# A minibinder against a PadR family regulator, one replacement at a time

The starting design is a helical minibinder of 79 residues, set against a PadR family transcriptional regulator from a Gemmatimonadota bacterium.

Target: MEKVGEFELLVLLAILRQEEEPYANRVREDLEENAGRRVTRGALYRTLDRLAKKGLLEWELEPSSVPERGGHPMRRLLVTEEGVAAASASREVLLRYFEALGPIGPA

Starting design: MSRAERQAAVAEGLLRRIEKQLGKGGEADARFIAKVAVIQLRDPELQDAFVEAISKISPELGEEMRERVERIRERRARR

Here is the predicted structure of the unmutated complex.
């Protein structure tokens, strides 16, 4: 099973949260809004490339119909089975640590 | 590979992982995987087949995923 670093995990999760528009621009917005991480396009694309080389991510080029993007094609991101498995494995480990530390929410 | 073929391959792999998790008592992990799967599967026929397959493995999980797919479709229809 491929291992992911913290930022790679955040990127996978940000993609998985996109119900409608799993594109890099929405992923950048999600990371800033929900994780407090400002990420350059270059850094994000390098991470996307690493995830793809690991087999955790794929993408499909789509013709853009959104005028704001100047008509350039967009990459629709798809987390692979292995990508979901890697995210699930990381989640399981983190939850075990939280459970071992006891209740965090209201008593 | 076409979009449909990619999504079908992802769905088959995720279904196998859900079944494996449920077989070893990993209900929370199976639920996580199912939840993210129904978001990524955009083909309504594939979504329905995926939820049907889950229902045969776990009726409770299948019912939850059916409700989630309905909410997703409602949001998509408003676009």
């Amino acid at each position: 099973m491929e291992k992911v670093g913290e930022f790679e995990l955040l990127v996978l999760l940000a993609i998985l949260r996109q119900e409608e528009e799993p594109y890099a621009n929405r992923v950048r917005e999600d990371l800033e809004e929900n994780a407090g991480r400002r990420v350059t396009r270059g850094a994000l694309y390098r991470t996307l490339d690493r995830l793809a080389k690991k087999g955790l991510l794929e993408w499909e080029l789509e013709p853009s119909s959104v005028p704001e993007r100047g008509g350039h094609p967009m990459r629709r991101l798809l987390v692979t089975e292995e990508g979901v498995a890697a995210a699930s494995a990381s989640r399981e480990v983190l939850l075990r640590y939280f459970e071992a530390l006891g209740p965090i929410g209201p008593a | 590979m076409s979009r449909a073929e990619r999504q079908a391959a992802v769905a088959e792999g995720l279904l196998r992982r859900i079944e494996k998790q449920l077989g070893k008592g990993g209900e929370a992990d199976a639920r996580f995987i199912a939840k993210v799967a129904v978001i990524q599967l955009r083909d309504p026929e594939l979504q329905d087949a995926f939820v049907e397959a889950i229902s045969k493995i776990s009726p409770e999980l299948g019912e939850e995923m059916r409700e989630r797919v309905e909410r997703i479709r409602e949001r998509r229809a408003r676009r």

The binder's first two helices lie across the target's strand residues E60, L78 and V79 and the helix running from E81 to E92. Its fourth helix reaches the target loop around E19 and E20. All structures and binding effects described here come from prediction, and none has been measured.

Each round makes one replacement in the best design so far and is compared with that design.

## Round 1: Q40A

Binder Q40, in helix 2, touches target L16, L78 and V79 and hydrogen-bonds to the V79 backbone. The predicted interaction of the Q40A variant is far weaker than that of the starting design. No reliable pose emerges, probably because alanine can neither fill the space nor make the hydrogen bond.

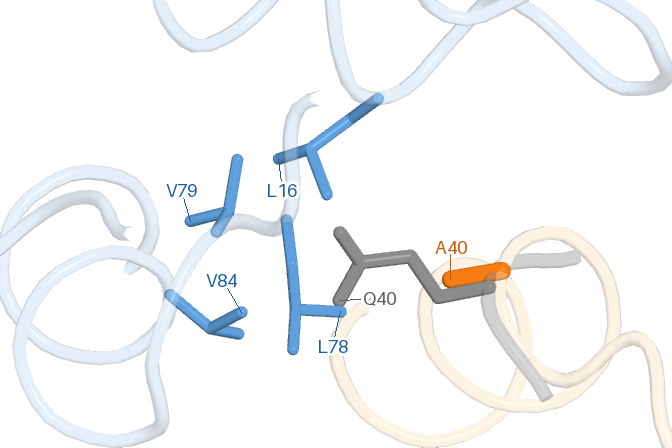
Q40A overlaid on the earlier pose near target L16, L78 and V79, with the old side chain gray, the new one orange and target residues blue. The close-ups each come from a single predicted structure, whose polar contacts are dashed; the text counts only contacts that most of the models share.

## Round 2: R6E

Binder R6, in helix 1, forms a salt bridge with target E60 and rests against L78. With R6E, the binder is expected to bind much worse. Its placement becomes uncertain, and the likely cause is that attraction to E60 turns into repulsion.

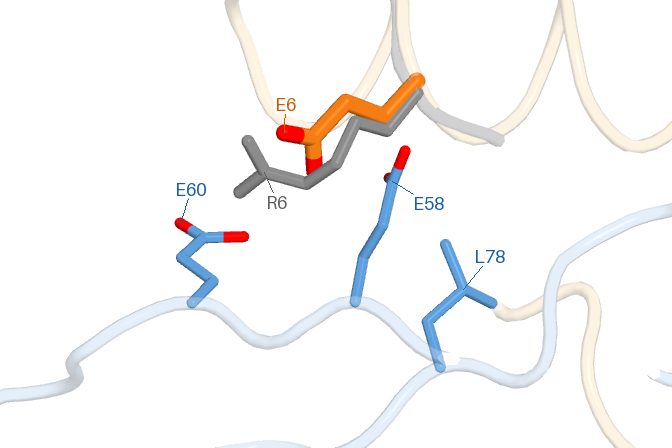
R6E overlaid on the earlier pose, with target E58, E60 and L78.

## Round 3: R17H

Binder R17, in helix 1, lies against target E81 and A85 and makes a salt bridge with E81. Swapping in histidine impairs predicted binding. The variant has no dependable pose. Histidine is shorter and mostly uncharged, so it presumably cannot sustain the bridge.

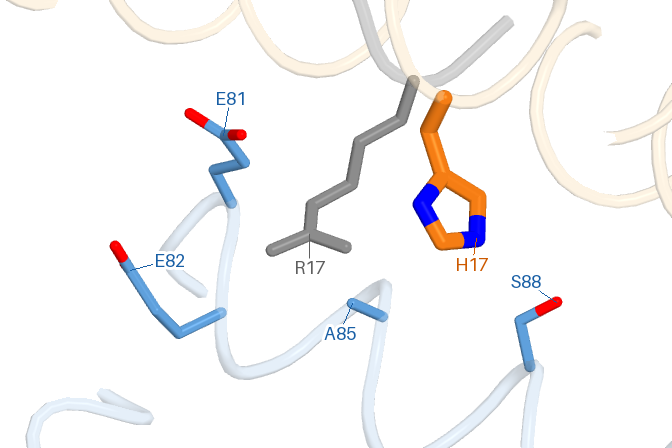
R17H with target E81, E82, A85 and S88.

## Round 4: F32A

Binder F32, in helix 2, sits against target A87, S88 and R91. The modelled interaction of F32A loses a great deal of strength. The binder cannot be placed with confidence, which suggests that the ring covers a patch a methyl group leaves bare.

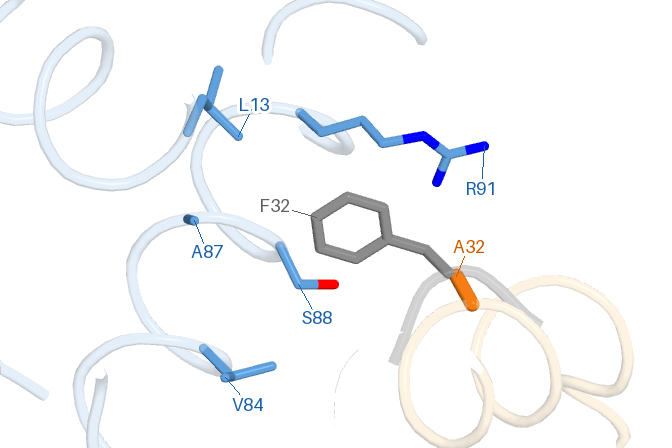
F32A with target L13, A87, S88 and R91.

## Round 5: G26K

Binder G26, in the loop before helix 2, has no lasting contact with the target. With G26K, the binder is predicted to bind better, and the replacement is carried forward. K26 forms a salt bridge with target E92. That glutamate also lies near binder D29, so the lysine may offset some repulsion between the two acids.

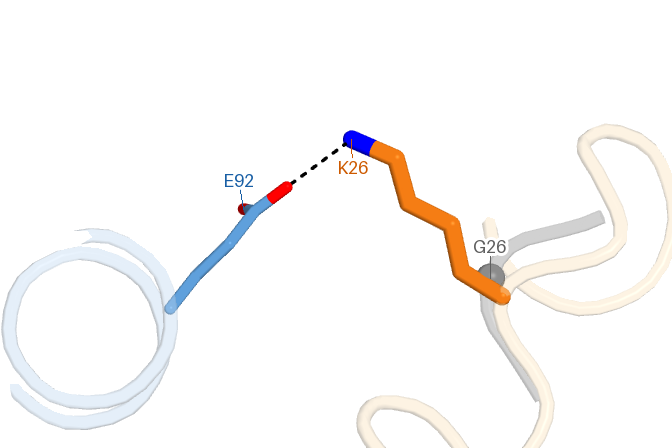
G26K with target E92.

## Round 6: I33K

Binder I33, in helix 2, touches target V84. Introduced into the best design so far, I33K severely impairs computed binding. No convincing pose remains. A charged group is probably costly to bury against valine, where isoleucine offers a matching nonpolar surface.

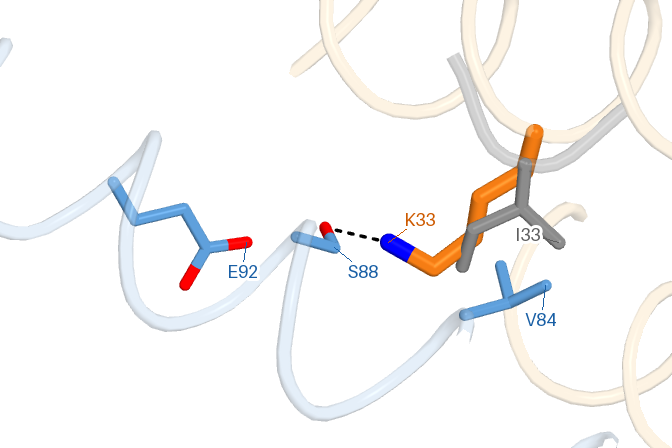
I33K with target V84, S88 and E92.

## Round 7: R17N

Asparagine now replaces binder R17, the arginine that meets target E81 and A85. The variant's predicted interaction is far weaker, and its pose is unresolved. Asparagine is polar but short and neutral, so hydrogen-bonding ability alone seems insufficient here.

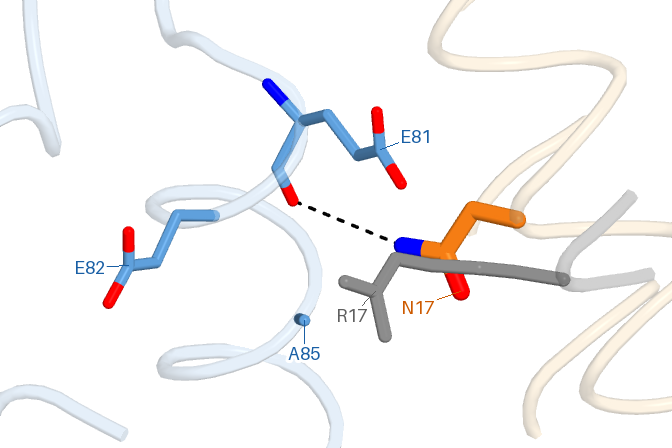
R17N with target E81, E82 and A85.

## Round 8: I39L

Binder I39, in helix 2, leans on target E19. As for I39L, the binder ends up binding worse in the prediction. L39 still touches E19. Elsewhere, binder R3 trades close packing with target E60 for contact with target R76, and binder V10 gains contact with target L78. These shifts do not clearly explain the loss.

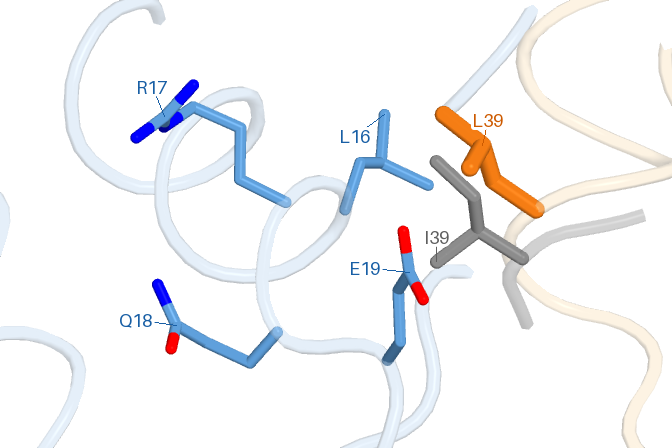
I39L with target L16, R17, Q18 and E19.

## Round 9: R17E

This replacement reverses the charge of binder R17, the salt-bridge partner of target E81. The change sharply reduces modelled binding. No trustworthy pose is found, plausibly because the new glutamate is repelled by target E81 and neighbouring E82.

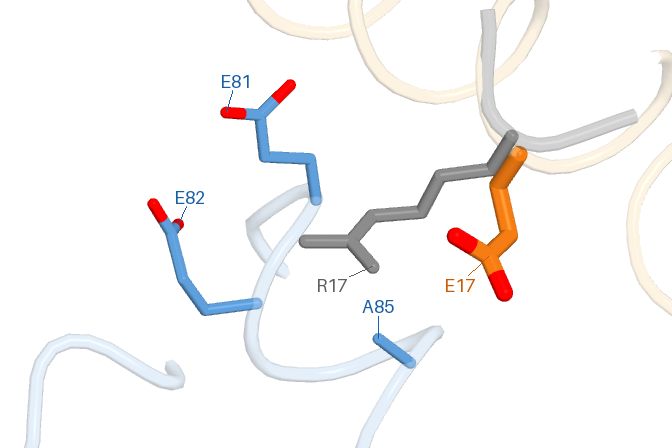
R17E with target E81, E82 and A85.

## Round 10: L14I

Binder L14, in helix 1, nestles against target E81 and V84. The computed interaction of L14I falls far below that of the best design so far. The pose becomes uncertain, although the two side chains are isomers. Isoleucine branches closer to the backbone, so shape may matter here as well as hydrophobicity.

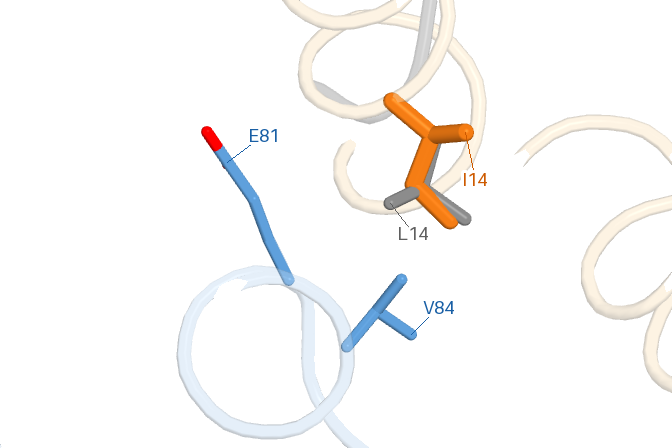
L14I with target E81 and V84.

## Round 11: R17K

Lysine takes the place of binder R17, which contacts target A85 and pairs with E81. The binder is expected to bind worse with R17K. K17 still touches E81 and A85, but its salt bridge moves to target E82, while binder R42 gains contact with target E20. Of the replacements at position 17, only lysine holds a clear pose, which suggests that length and positive charge help and that arginine's broad guanidinium group suits E81 best.

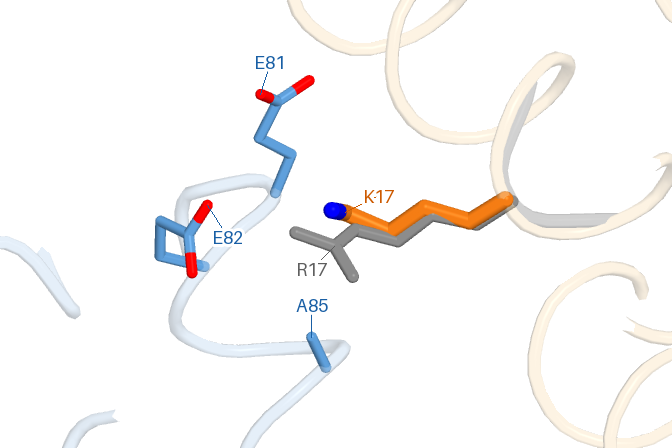
R17K with target E81, E82 and A85.

## Round 12: Q40E

In the best design so far, binder Q40 touches target L78 and V79 and hydrogen-bonds to the V79 backbone. Swapping in glutamate greatly impairs predicted binding. The binder has no well-defined placement. Glutamate has glutamine's size but carries a charge and lacks its hydrogen-bond donor, so this result and Q40A both point to a need for the neutral amide.

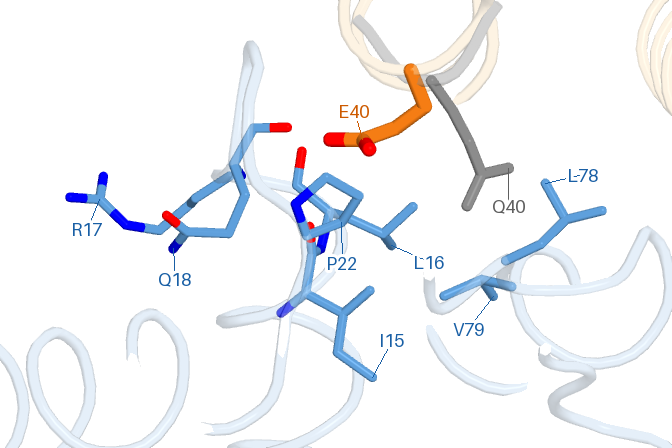
Q40E overlaid on the earlier pose, with target L16, L78 and V79.

## Round 13: L14K

Lysine replaces binder L14, the leucine against target E81 and V84. The variant's modelled interaction loses strength. The binder adopts a different pose, in which K14 makes no stable target contact despite the chance to pair with E81. Together with L14I, this suggests that the original arrangement depends on leucine's particular nonpolar shape.

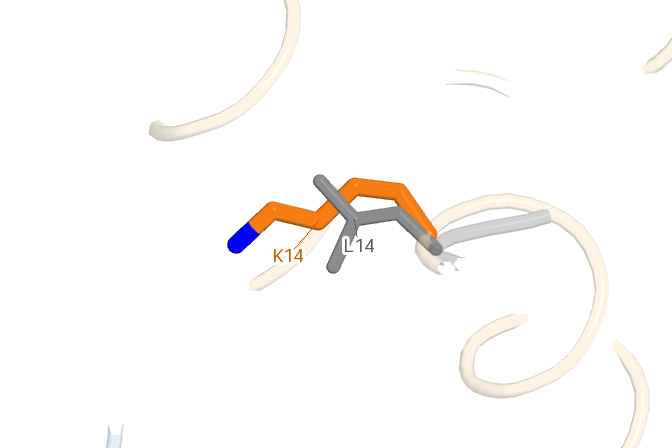
L14K with the earlier binder overlaid on the new pose, and no target residue near enough to be drawn.

## Round 14: R75Y

Binder R75, in helix 4, forms a salt bridge with target E19. With R75Y, the binder is computed to bind worse. Y75 rests against target E20 instead, and that contact apparently does not repay the lost charge pair on this acidic loop.

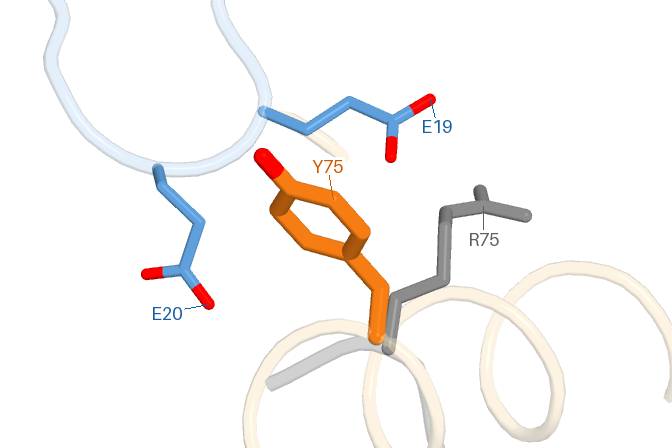
R75Y with target E19 and E20.

## Round 15: A9R

Binder A9, in helix 1, makes no persistent target contact. Placed in the best design so far, A9R boosts predicted binding and is kept alongside G26K. R9 forms a salt bridge with target E58, and binder V10 gains contact with target T80. The long, positive side chain probably helps by reaching an acid that alanine cannot.

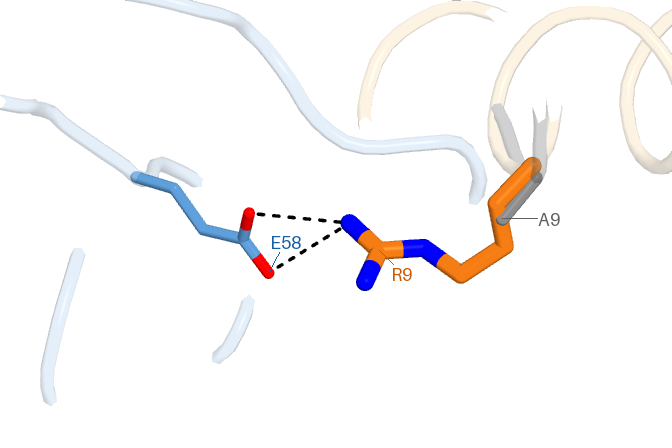
A9R with target E58.

## Round 16: F32N

Binder F32 now touches target L13 as well as A87, S88 and R91. The F32N variant's interaction is predicted to be far weaker. As with alanine, no reliable pose is found. A small polar side chain is presumably a poor substitute for the ring's broad nonpolar face.

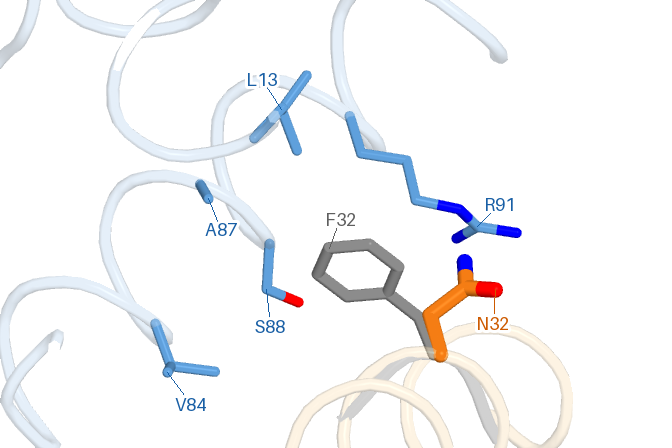
F32N overlaid on the earlier pose, with target L13, A87, S88 and R91.

## Round 17: R3W

Binder R3, in helix 1, forms salt bridges with target E60 and E62, but also lies against the like-charged target R76. With R3W, the binder is expected to bind far better, and the replacement is carried forward.

W3 spreads across target E58, W59, E60, R76, L77 and L78. Binder Q7 gains contact with target L78 as binder R6 loses it, and binder I39 reaches target R17. Binder R42 shifts its backbone hydrogen bond from target E19 to Q18 and is no longer close to target R76. Broad coverage of the strands and less repulsion from R76 likely outweigh the lost salt bridges.

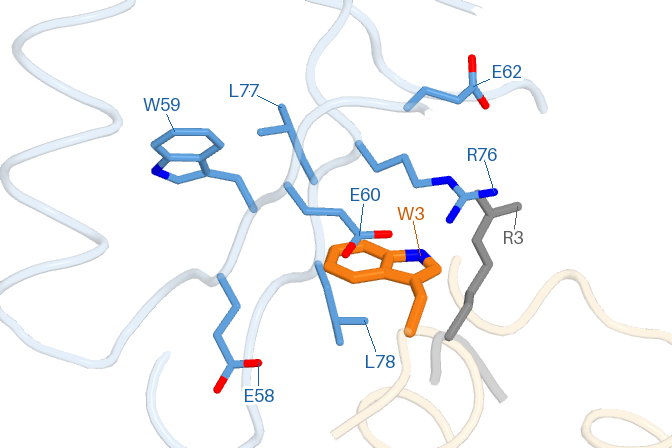
R3W with target E58, W59, E60, E62, R76, L77 and L78.

## Round 18: F32L

Leucine replaces binder F32, whose ring contacts target L13, A87, S88 and R91. The change lowers modelled binding. L32 keeps only the R91 contact, while binder R42 regains its hydrogen bond to the backbone of target E19. Leucine costs less than alanine or asparagine did in their rounds, consistent with a site that rewards a large nonpolar surface.

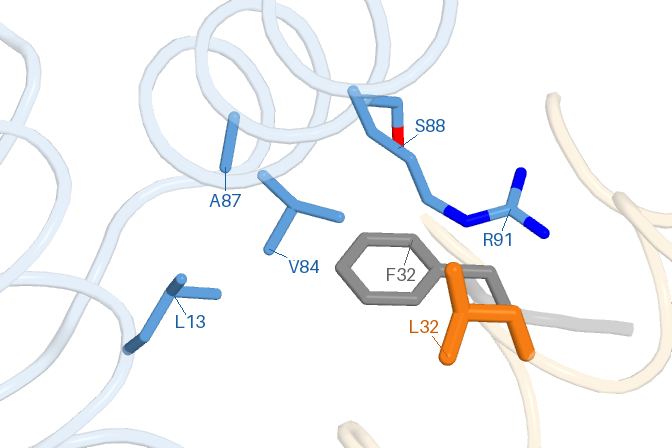
F32L with target L13, A87, S88 and R91.

## The final design

The best design overall carries G26K, A9R and R3W. It has a confidently modelled interface and is predicted to bind far better than the starting design.

Final design: MSWAERQARVAEGLLRRIEKQLGKGKEADARFIAKVAVIQLRDPELQDAFVEAISKISPELGEEMRERVERIRERRARR

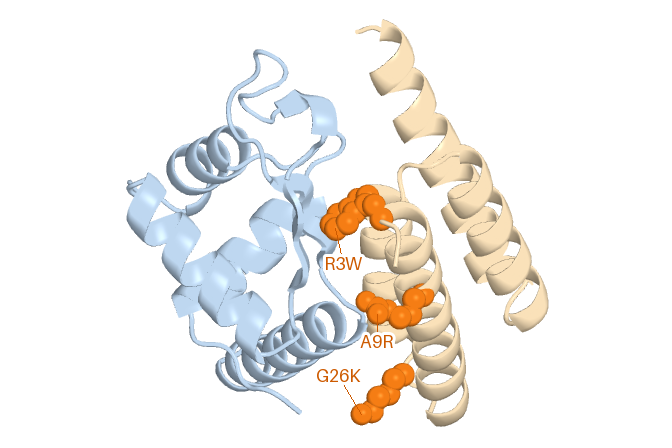
The final complex, with the target pale blue, the binder pale orange and the side chains that differ from the start as orange spheres.

## What this target wants from a binder

The predictions favor a well-fitted, largely nonpolar centre on helices 1 and 2. That means leucine at binder position 14 and isoleucine at 33 against target V84, and phenylalanine at 32 across target L13, A87, S88 and R91. Glutamine at 40 supplies a hydrogen bond to the backbone of target V79, and tryptophan at 3 covers the target's strands. Isoleucine is preferred to leucine at 39, for reasons the contacts leave unclear.

Around that centre, they favor positive side chains facing the target's acids: binder R6 with target E58 and E60, R17 with E81, K26 with E92, and R75 with E19. Arginine at binder position 9 also helps when introduced, although its bridge to E58 is not among the final design's steady contacts.

The changes to avoid, by these predictions, are acids at binder positions 6, 17 and 40, lysine at 14 or 33, smaller side chains at 32 or 40, and a positive charge at 3 beside target R76. Even conservative replacements such as L14I and R17K lower predicted binding, so both shape and chemistry need to match.